# Reading a minibinder's interface with an SRPBCC family protein

A loop methionine, just after a proline, marks the binding site on this target, an SRPBCC family protein from Alphaproteobacteria. The site also takes in a histidine and aspartate in another loop and a stretch of helix.

Target sequence: MPQIIVSVPIGEKSTDLWREIGSFGSVGRWHPMLTRVESEGDHEGCTRVAETHDGKRQTERLIEFAPNERFYRYRMEATAMPIRNYVGEFRIEDAPDHSSRVVWSAHFDLVSDEASGATDAVKSFLKAGLDHLASTHPPPPA

Starting minibinder, 86 residues: MTIEEKLRKALANPDPSRGAWGAVVLLYAAASEGDPNALEYARRAVDYLARHPAQRETALEVLLDFFQAMKGREDLVRIVREARRQ

In silico complex, binder last:
């Protein structure tokens, strides 16, 4: 039962960063592996459909949107990956000196032992997104 | 569009981050689907990354992780490892 947690520090206040990237559909503006995201909005039950450079699409549904705590949770509804029960969380935590820690996590089941490559694929997707996000924002104060 | 056409389009993107990560996604797809041209695509992606130092190491690291998790793709692993040495 894989659980993946990736995080990066960013030298921007959490409330400012949330305003920029906290909407469910905003992932399409900053994640370099995505070519297009269509989002219904930021209400629980809304979907986003994310398309990668290979033309494949993932449908994800917002299950909790907590802007005052600067996180959202979502499940994956349609995927070609051999995984089930995927729940993801995107969160921006306060850090000292007007900085933030962005934390992106996923929990899911593999459909078989032969599906273990899906864990690496999910981790790489989350890590690539956060590394790019960090590279396009100020670093935290020393 | 074919994977080759998508790769050409990604590598022509004026934003090197989009080019690098587009190549990573397309190589993963090609290798996973058993595309007969996956080795050629890997060589083109490595050549591209050599010209883009800001994306090179992170993109090669992700490619290595992908290919090491695939059974029988030591050929792709070798290409990426050689690129990382340069």
């Amino acid at each position: 039962m894989p659980q993946i947690i990736v995080s990066v520090p960013i030298g921007e206040k959490s409330t400012d960063l949330w305003r920029e990237i906290g909407s469910f559909g905003s992932v399409g503006r900053w994640h370099p592996m995505l070519t297009r995201v269509e989002s219904e909005g930021d209400h629980e039950g809304c979907t986003r459909v994310a398309e990668t450079h290979d033309g494949k699409r993932q449908t994800e549904r917002l299950i909790e949107f907590a802007p005052n705590e600067r996180f959202y949770r979502y499940r994956m509804e349609a995927t070609a990956m051999p995984i089930r029960n995927y729940v993801g969380e995107f969160r921006i935590e306060d850090a000292p000196d007007h900085s933030s820690r962005v934390v992106w996590s996923a929990h899911f089941d593999l459909v078989s032992d032969e599906a273990s490559g899906a864990t690496d694929a999910v981790k790489s997707f989350l890590k690539a997104g956060l590394d790019h996000l960090a590279s396009t924002h100020p670093p935290p104060p020393a | 569009m074919t994977i080759e056409e998508k790769l050409r389009k990604a590598l022509a993107n004026p934003d090197p981050s989009r080019g690098a990560w587009g190549a990573v996604v397309l190589l993963y797809a090609a290798a996973s689907e058993g595309d007969p041209n996956a080795l050629e695509y890997a060589r083109r992606a490595v050549d591209y990354l050599a010209r883009h130092p800001a994306q090179r190491e992170t993109a090669l690291e992700v490619l290595l992780d992908f290919f090491q998790a695939m059974k029988g793709r030591e050929d792709l692993v070798r290409i990426v490892r050689e690129a990382r040495r340069q």

All structures and changes in binding here come from a predictive model, not from laboratory measurement. At the start, the binder's helix 2 lies against the target loops carrying P32, M33, H53 and D54, while its helix 4 meets target A121 and S124. Each trial makes one substitution in the running best and is compared with it.

## 1. W21M

What happens when methionine replaces the tryptophan in the binder's helix 2?

W21M is predicted to strengthen binding greatly and is carried forward. W21 rests against target P32, M33 and A128, whereas M21 keeps only P32 and M33. Binder A29 also leaves target D54, and binder E33 loses its salt bridge to target K56. These losses do not explain the gain, though a flexible chain may fit the loop more easily than a bulky ring.

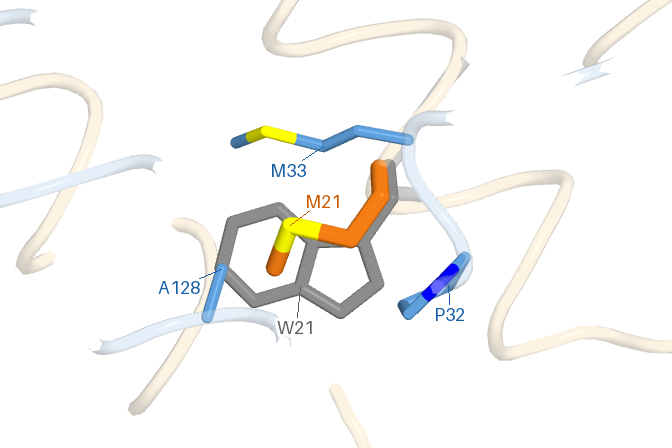
W21M beside target P32, M33 and A128, with the old side chain gray, the new one orange and target residues blue. Each close-up shows one of several predicted models, with close polar atoms joined by dashes; the text counts only contacts that most of the models share.

## 2. A10K

How does lysine fare in place of A10 in the binder's helix 1?

A10K is strongly disfavored by the calculation. The alanine only grazes target H53, and with lysine the binder cannot be placed reliably. A long, charged chain may be hard to accommodate there.

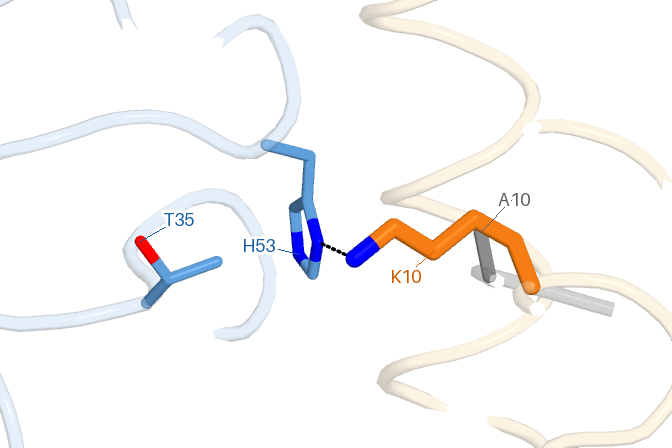
A10K with target T35 and H53.

## 3. V62S

What does a serine do at position 62, in the binder's helix 4?

V62S is predicted to be advantageous and joins W21M in the running best. Valine hardly reaches target M33 and S124, while serine hydrogen-bonds to S124, and binder M21 gains contact with target A128. A small hydroxyl group plausibly suits its polar neighbor better.

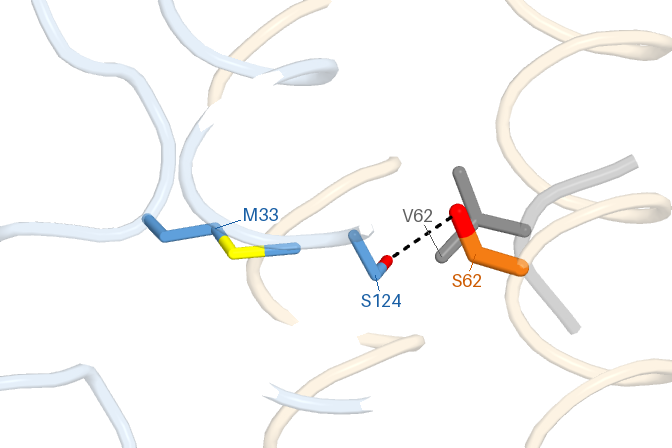
V62S with target M33 and S124.

## 4. S17T

Does an added methyl group matter at S17 in the binder's helix 2?

S17T is predicted to weaken binding. Serine's hydrogen bond to target H132 gives way to packing against P32 and H132. Binder M21 also loses target A128, and binder S62 its bond to target S124, suggesting that the branched side chain shifts the fit.

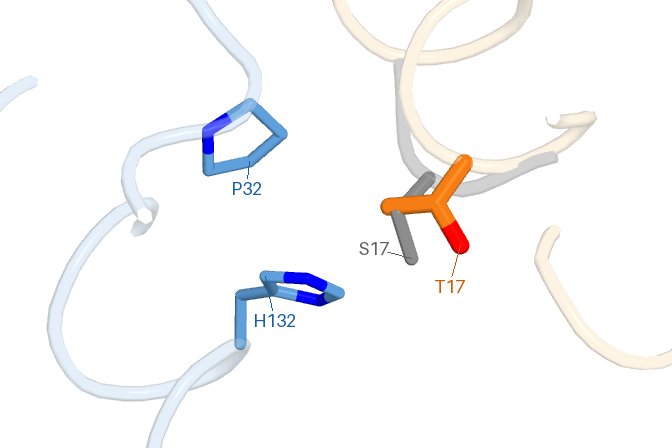
S17T with target P32 and H132.

## 5. S17N

How does asparagine compare with that same serine?

S17N is far inferior by the score, so serine stays. Asparagine keeps a hydrogen bond to target H132, packs against it and adds a bond to target S135. The contacts leave the decline unexplained, though both trials here fit a preference for a small side chain.

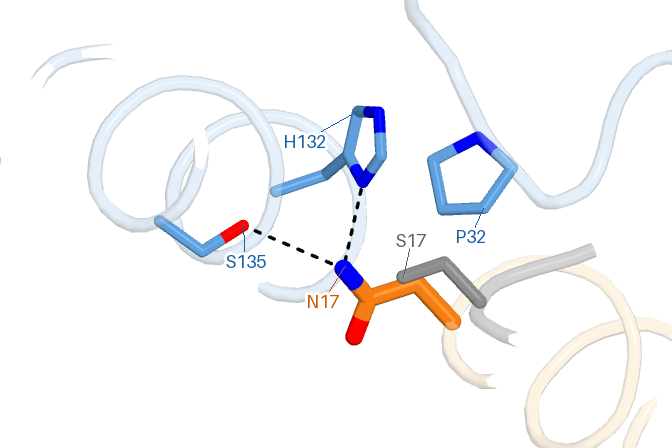
S17N with target P32, H132 and S135.

## 6. L26R

What follows from putting arginine at L26 in the binder's helix 2?

L26R is predicted to be very damaging. Leucine lies against target H53 and D54, and the arginine variant yields no trustworthy complex. Although D54 offers an opposite charge, arginine may be too long, or too costly to strip of water, in this spot.

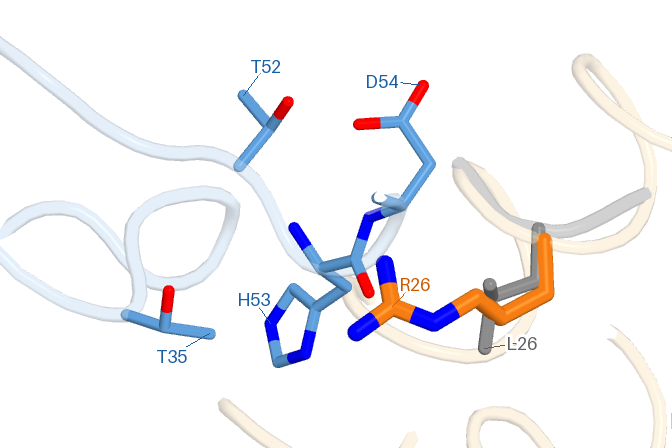
L26R laid onto the earlier design's pose, with target T35, T52, H53 and D54.

## 7. F66L

What is the effect of exchanging phenylalanine for leucine in the binder's helix 4?

The calculation strongly favors F66L, which enters the running best. Leucine retains the ring's contacts with target A121 and S124 and adds D120. Binder Y28 now meets target A121, and binder A69 meets target D120, so the smaller side chain may let the helices settle closer. Binder S62 loses its hydrogen bond to target S124, a bond that appears dispensable here.

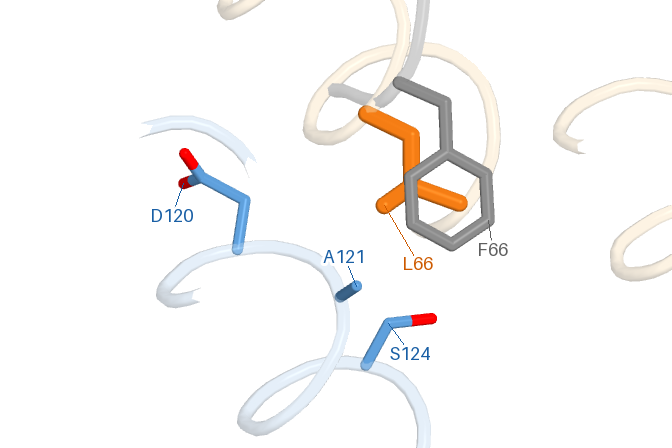
F66L with target D120, A121 and S124.

## 8. R18D

What does reversing the charge at R18 in the binder's helix 2 do?

R18D is predicted to weaken binding sharply. Arginine hydrogen-bonds to the backbone of target G28, R29 and L34 and leans on P32. With aspartate, the binder's placement becomes uncertain. Backbone carbonyls need hydrogen-bond donors, which a short carboxylate cannot supply, and this probably contributes.

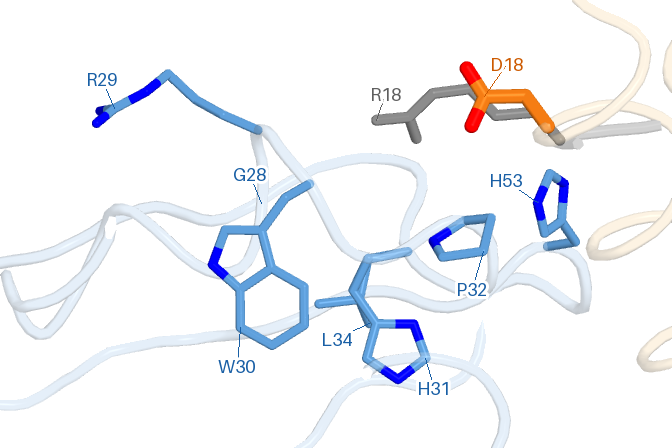
R18D overlaid on the earlier design's pose, with target G28 through P32, L34 and H53.

## 9. V24H

How does histidine perform at V24 in the binder's helix 2?

V24H is heavily disfavored by the calculation. Either residue touches target M33. Binder S62 regains its bond to target S124, but binder E61 loses a salt bridge to target K127, and binder A69 leaves target D120. The larger ring may displace helix 4.

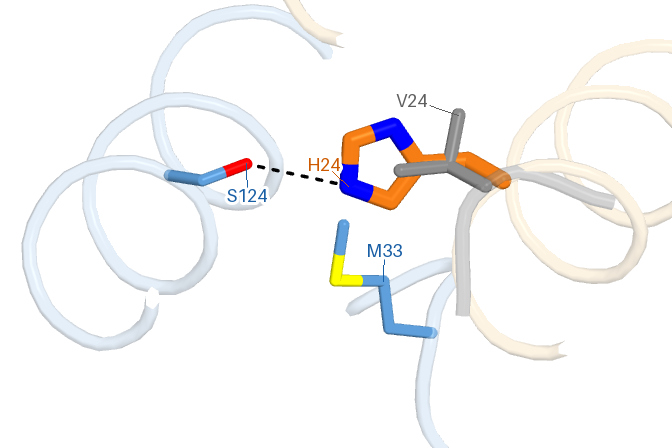
V24H with target M33 and S124.

## 10. D65E

Does lengthening the acidic side chain at position 65 in the binder's helix 4 change anything?

D65E is predicted to be tolerated, with no clear gain, so D65 stays. Aspartate only brushes target D120, and glutamate brushes D120 and K123. The position seems too peripheral for the extra length to count.

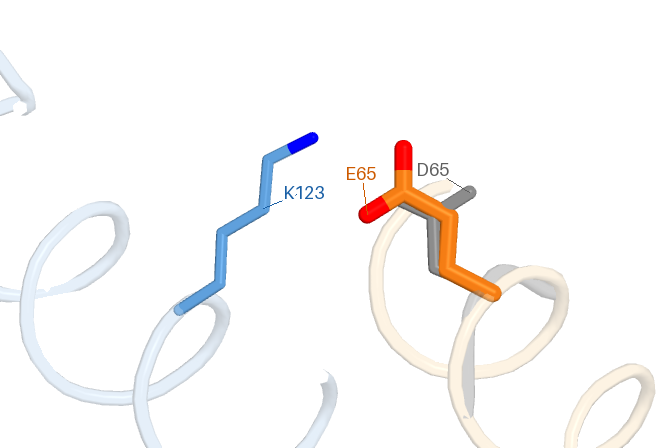
D65E with target K123.

## 11. V25G

What happens when V25 in the binder's helix 2 gives up its side chain?

V25G is predicted to be highly damaging. Valine nestles against target M33, H53 and D54, while glycine scarcely reaches M33. Binder V24 also loses M33, although binder E33 recovers its salt bridge to target K56. Lost packing between the loops is the likely cause, and glycine may also loosen the helix.

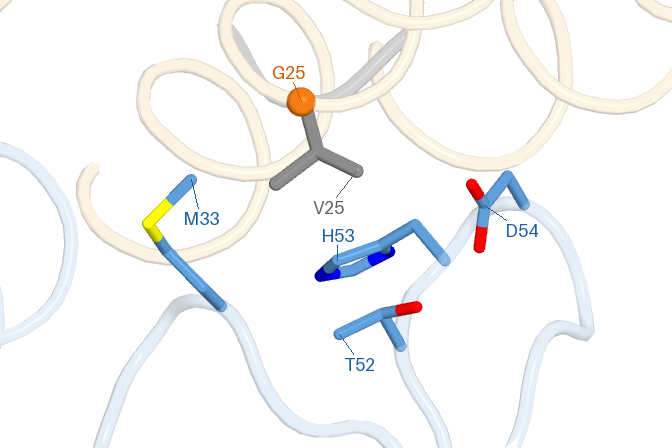
V25G with target M33, T52, H53 and D54.

## 12. R18K

How does lysine compare with arginine at binder position 18?

R18K is about level by the score, and arginine is retained. Lysine keeps the backbone bond to target L34 but not those to G28 and R29 or the packing on P32, and binder M21 loses target A128. A long, positive donor appears sufficient even with a sparser network.

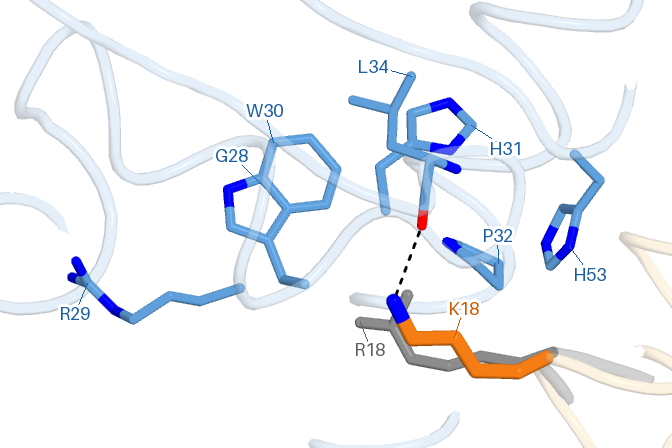
R18K with target G28 through P32, L34 and H53.

## 13. K6T

What comes of threonine at K6 in the binder's helix 1?

K6T is inferior by the score. Lysine lies along target D54 and hydrogen-bonds to its backbone, whereas threonine merely skims target H53. It is probably too short to span the gap.

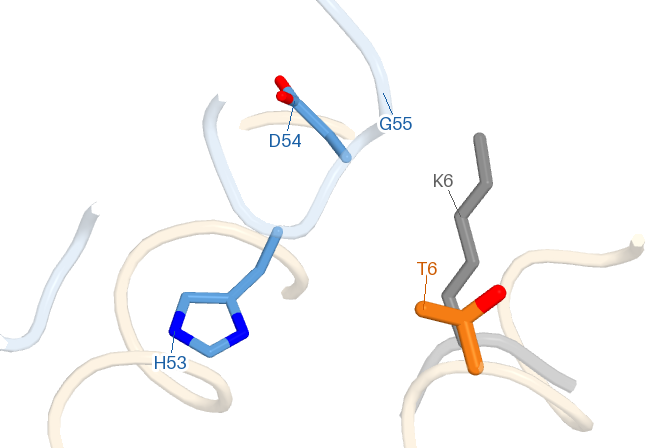
K6T with target H53, D54 and G55.

## 14. R18S

How does a small, neutral donor fare at binder position 18?

R18S is predicted to weaken binding severely. Where arginine bonds to the backbone of target G28, R29 and L34, serine gives no dependable arrangement of the two proteins. Its hydroxyl presumably lacks the necessary reach, charge or both.

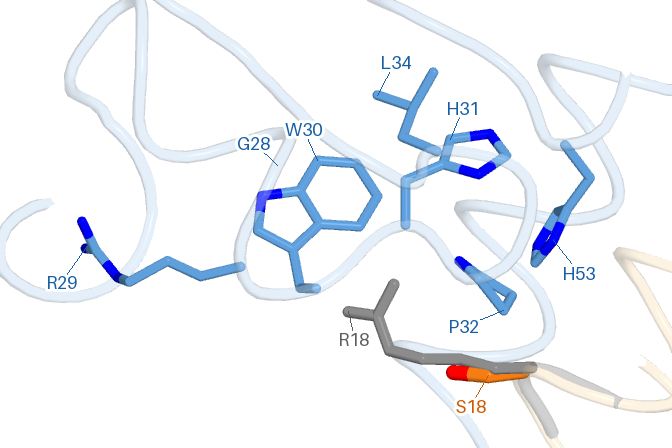
R18S placed on the earlier design's pose, with target G28 through P32, L34 and H53.

## 15. T58K

What does lysine do in place of T58 in the binder's helix 4?

The calculation strongly disfavors T58K. Threonine sits against target D131, and the lysine variant cannot be positioned with confidence. Crowding or repulsion from target K127 might outweigh any attraction to D131, but there are no reliable contacts to confirm this.

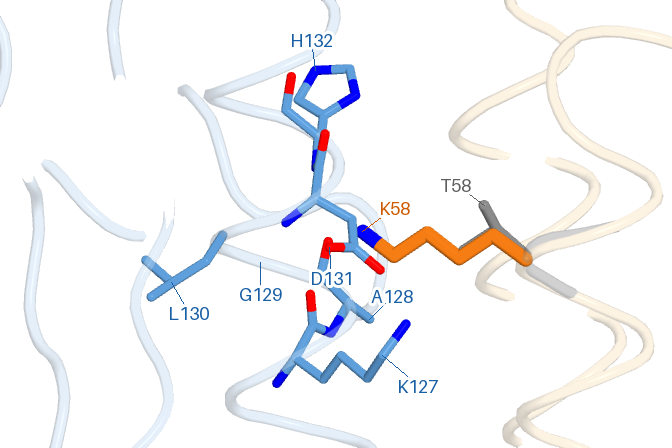
T58K laid onto the earlier design's pose, with target K127 through H132.

## 16. L26V

What if binder L26 is shortened to valine?

L26V is predicted to leave binding about unchanged, and leucine stays. Valine keeps target H53 but lets go of D54. Binder S17, M21 and V24 also lose their respective links to target H132, A128 and M33. These losses make the even result hard to explain, though a medium-sized nonpolar group may be all this position needs.

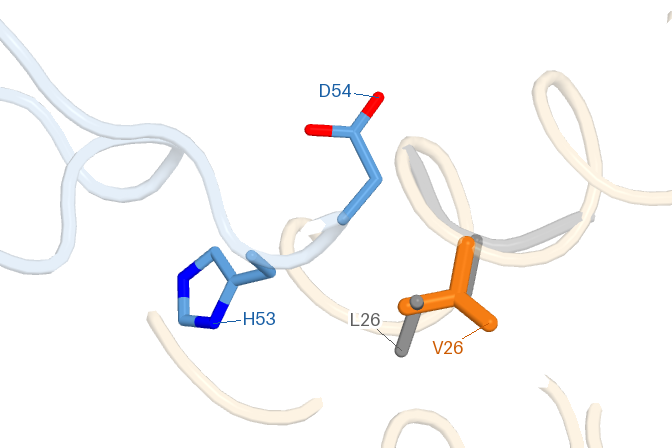
L26V with target H53 and D54.

## 17. V25A

How does alanine, a good helix former, serve at binder position 25?

V25A is far inferior by the score. Valine's packing against target M33, H53 and D54 disappears, and alanine makes no lasting contact, though binder E33 again pairs with target K56. Since alanine and glycine fare alike, missing bulk is a likelier cause than helix instability.

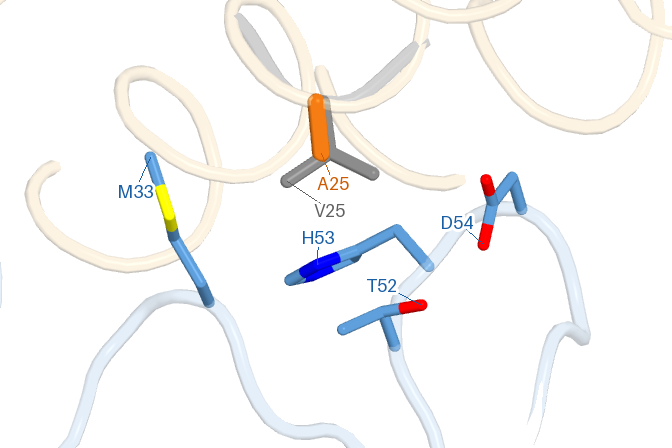
V25A with target M33, T52, H53 and D54.

## 18. R18L

What is the result of a nonpolar leucine at binder position 18?

R18L is predicted to be severely damaging. Leucine's side chain cannot reproduce arginine's bonds to the backbone of target G28, R29 and L34, and no convincing complex emerges. Nonpolar bulk apparently cannot replace a long, positive donor.

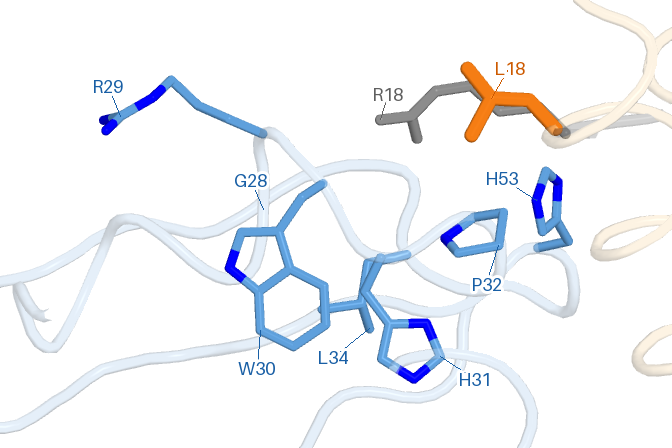
R18L overlaid on the earlier design's pose, with target G28 through P32, L34 and H53.

## What this target wants from a binder

The best design overall carries W21M, V62S and F66L. It is predicted to bind far better than the start, with a confidently modelled interface.

Final sequence: MTIEEKLRKALANPDPSRGAMGAVVLLYAAASEGDPNALEYARRAVDYLARHPAQRETALESLLDLFQAMKGREDLVRIVREARRQ

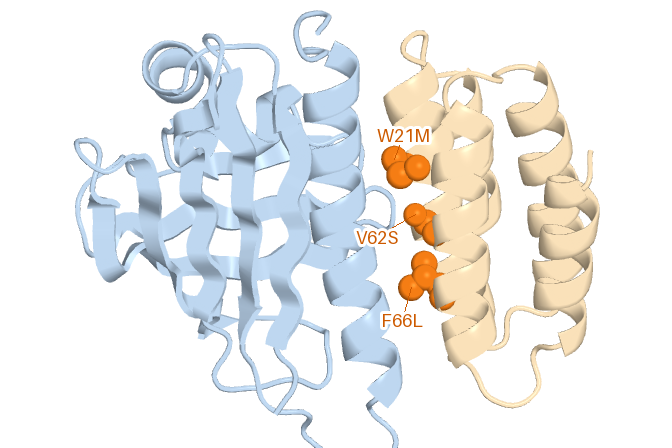
The whole final complex, with the target pale blue, the binder pale orange and side chains that differ from the start as orange spheres.

On the binder's helix 2, the predictions favor methionine over tryptophan at 21 against target P32 and M33, valine at 24 and 25 around M33, and leucine or valine at 26 beside target H53. Around this nonpolar patch they favor polar anchors of suitable length: binder S17 for target H132, arginine or lysine at binder 18 for the backbone at target L34, and binder K6 for target D54. On helix 4, they favor leucine at 66 against target D120, A121 and S124, with serine at 62 and threonine at 58. Either acidic residue serves at binder 65.

The predictions argue against shrinking binder V25 or K6, enlarging S17 or V24, and removing the positive charge at 18. They also disfavor long, positive side chains at binder 10, 26 and 58, even where a target aspartate lies close by.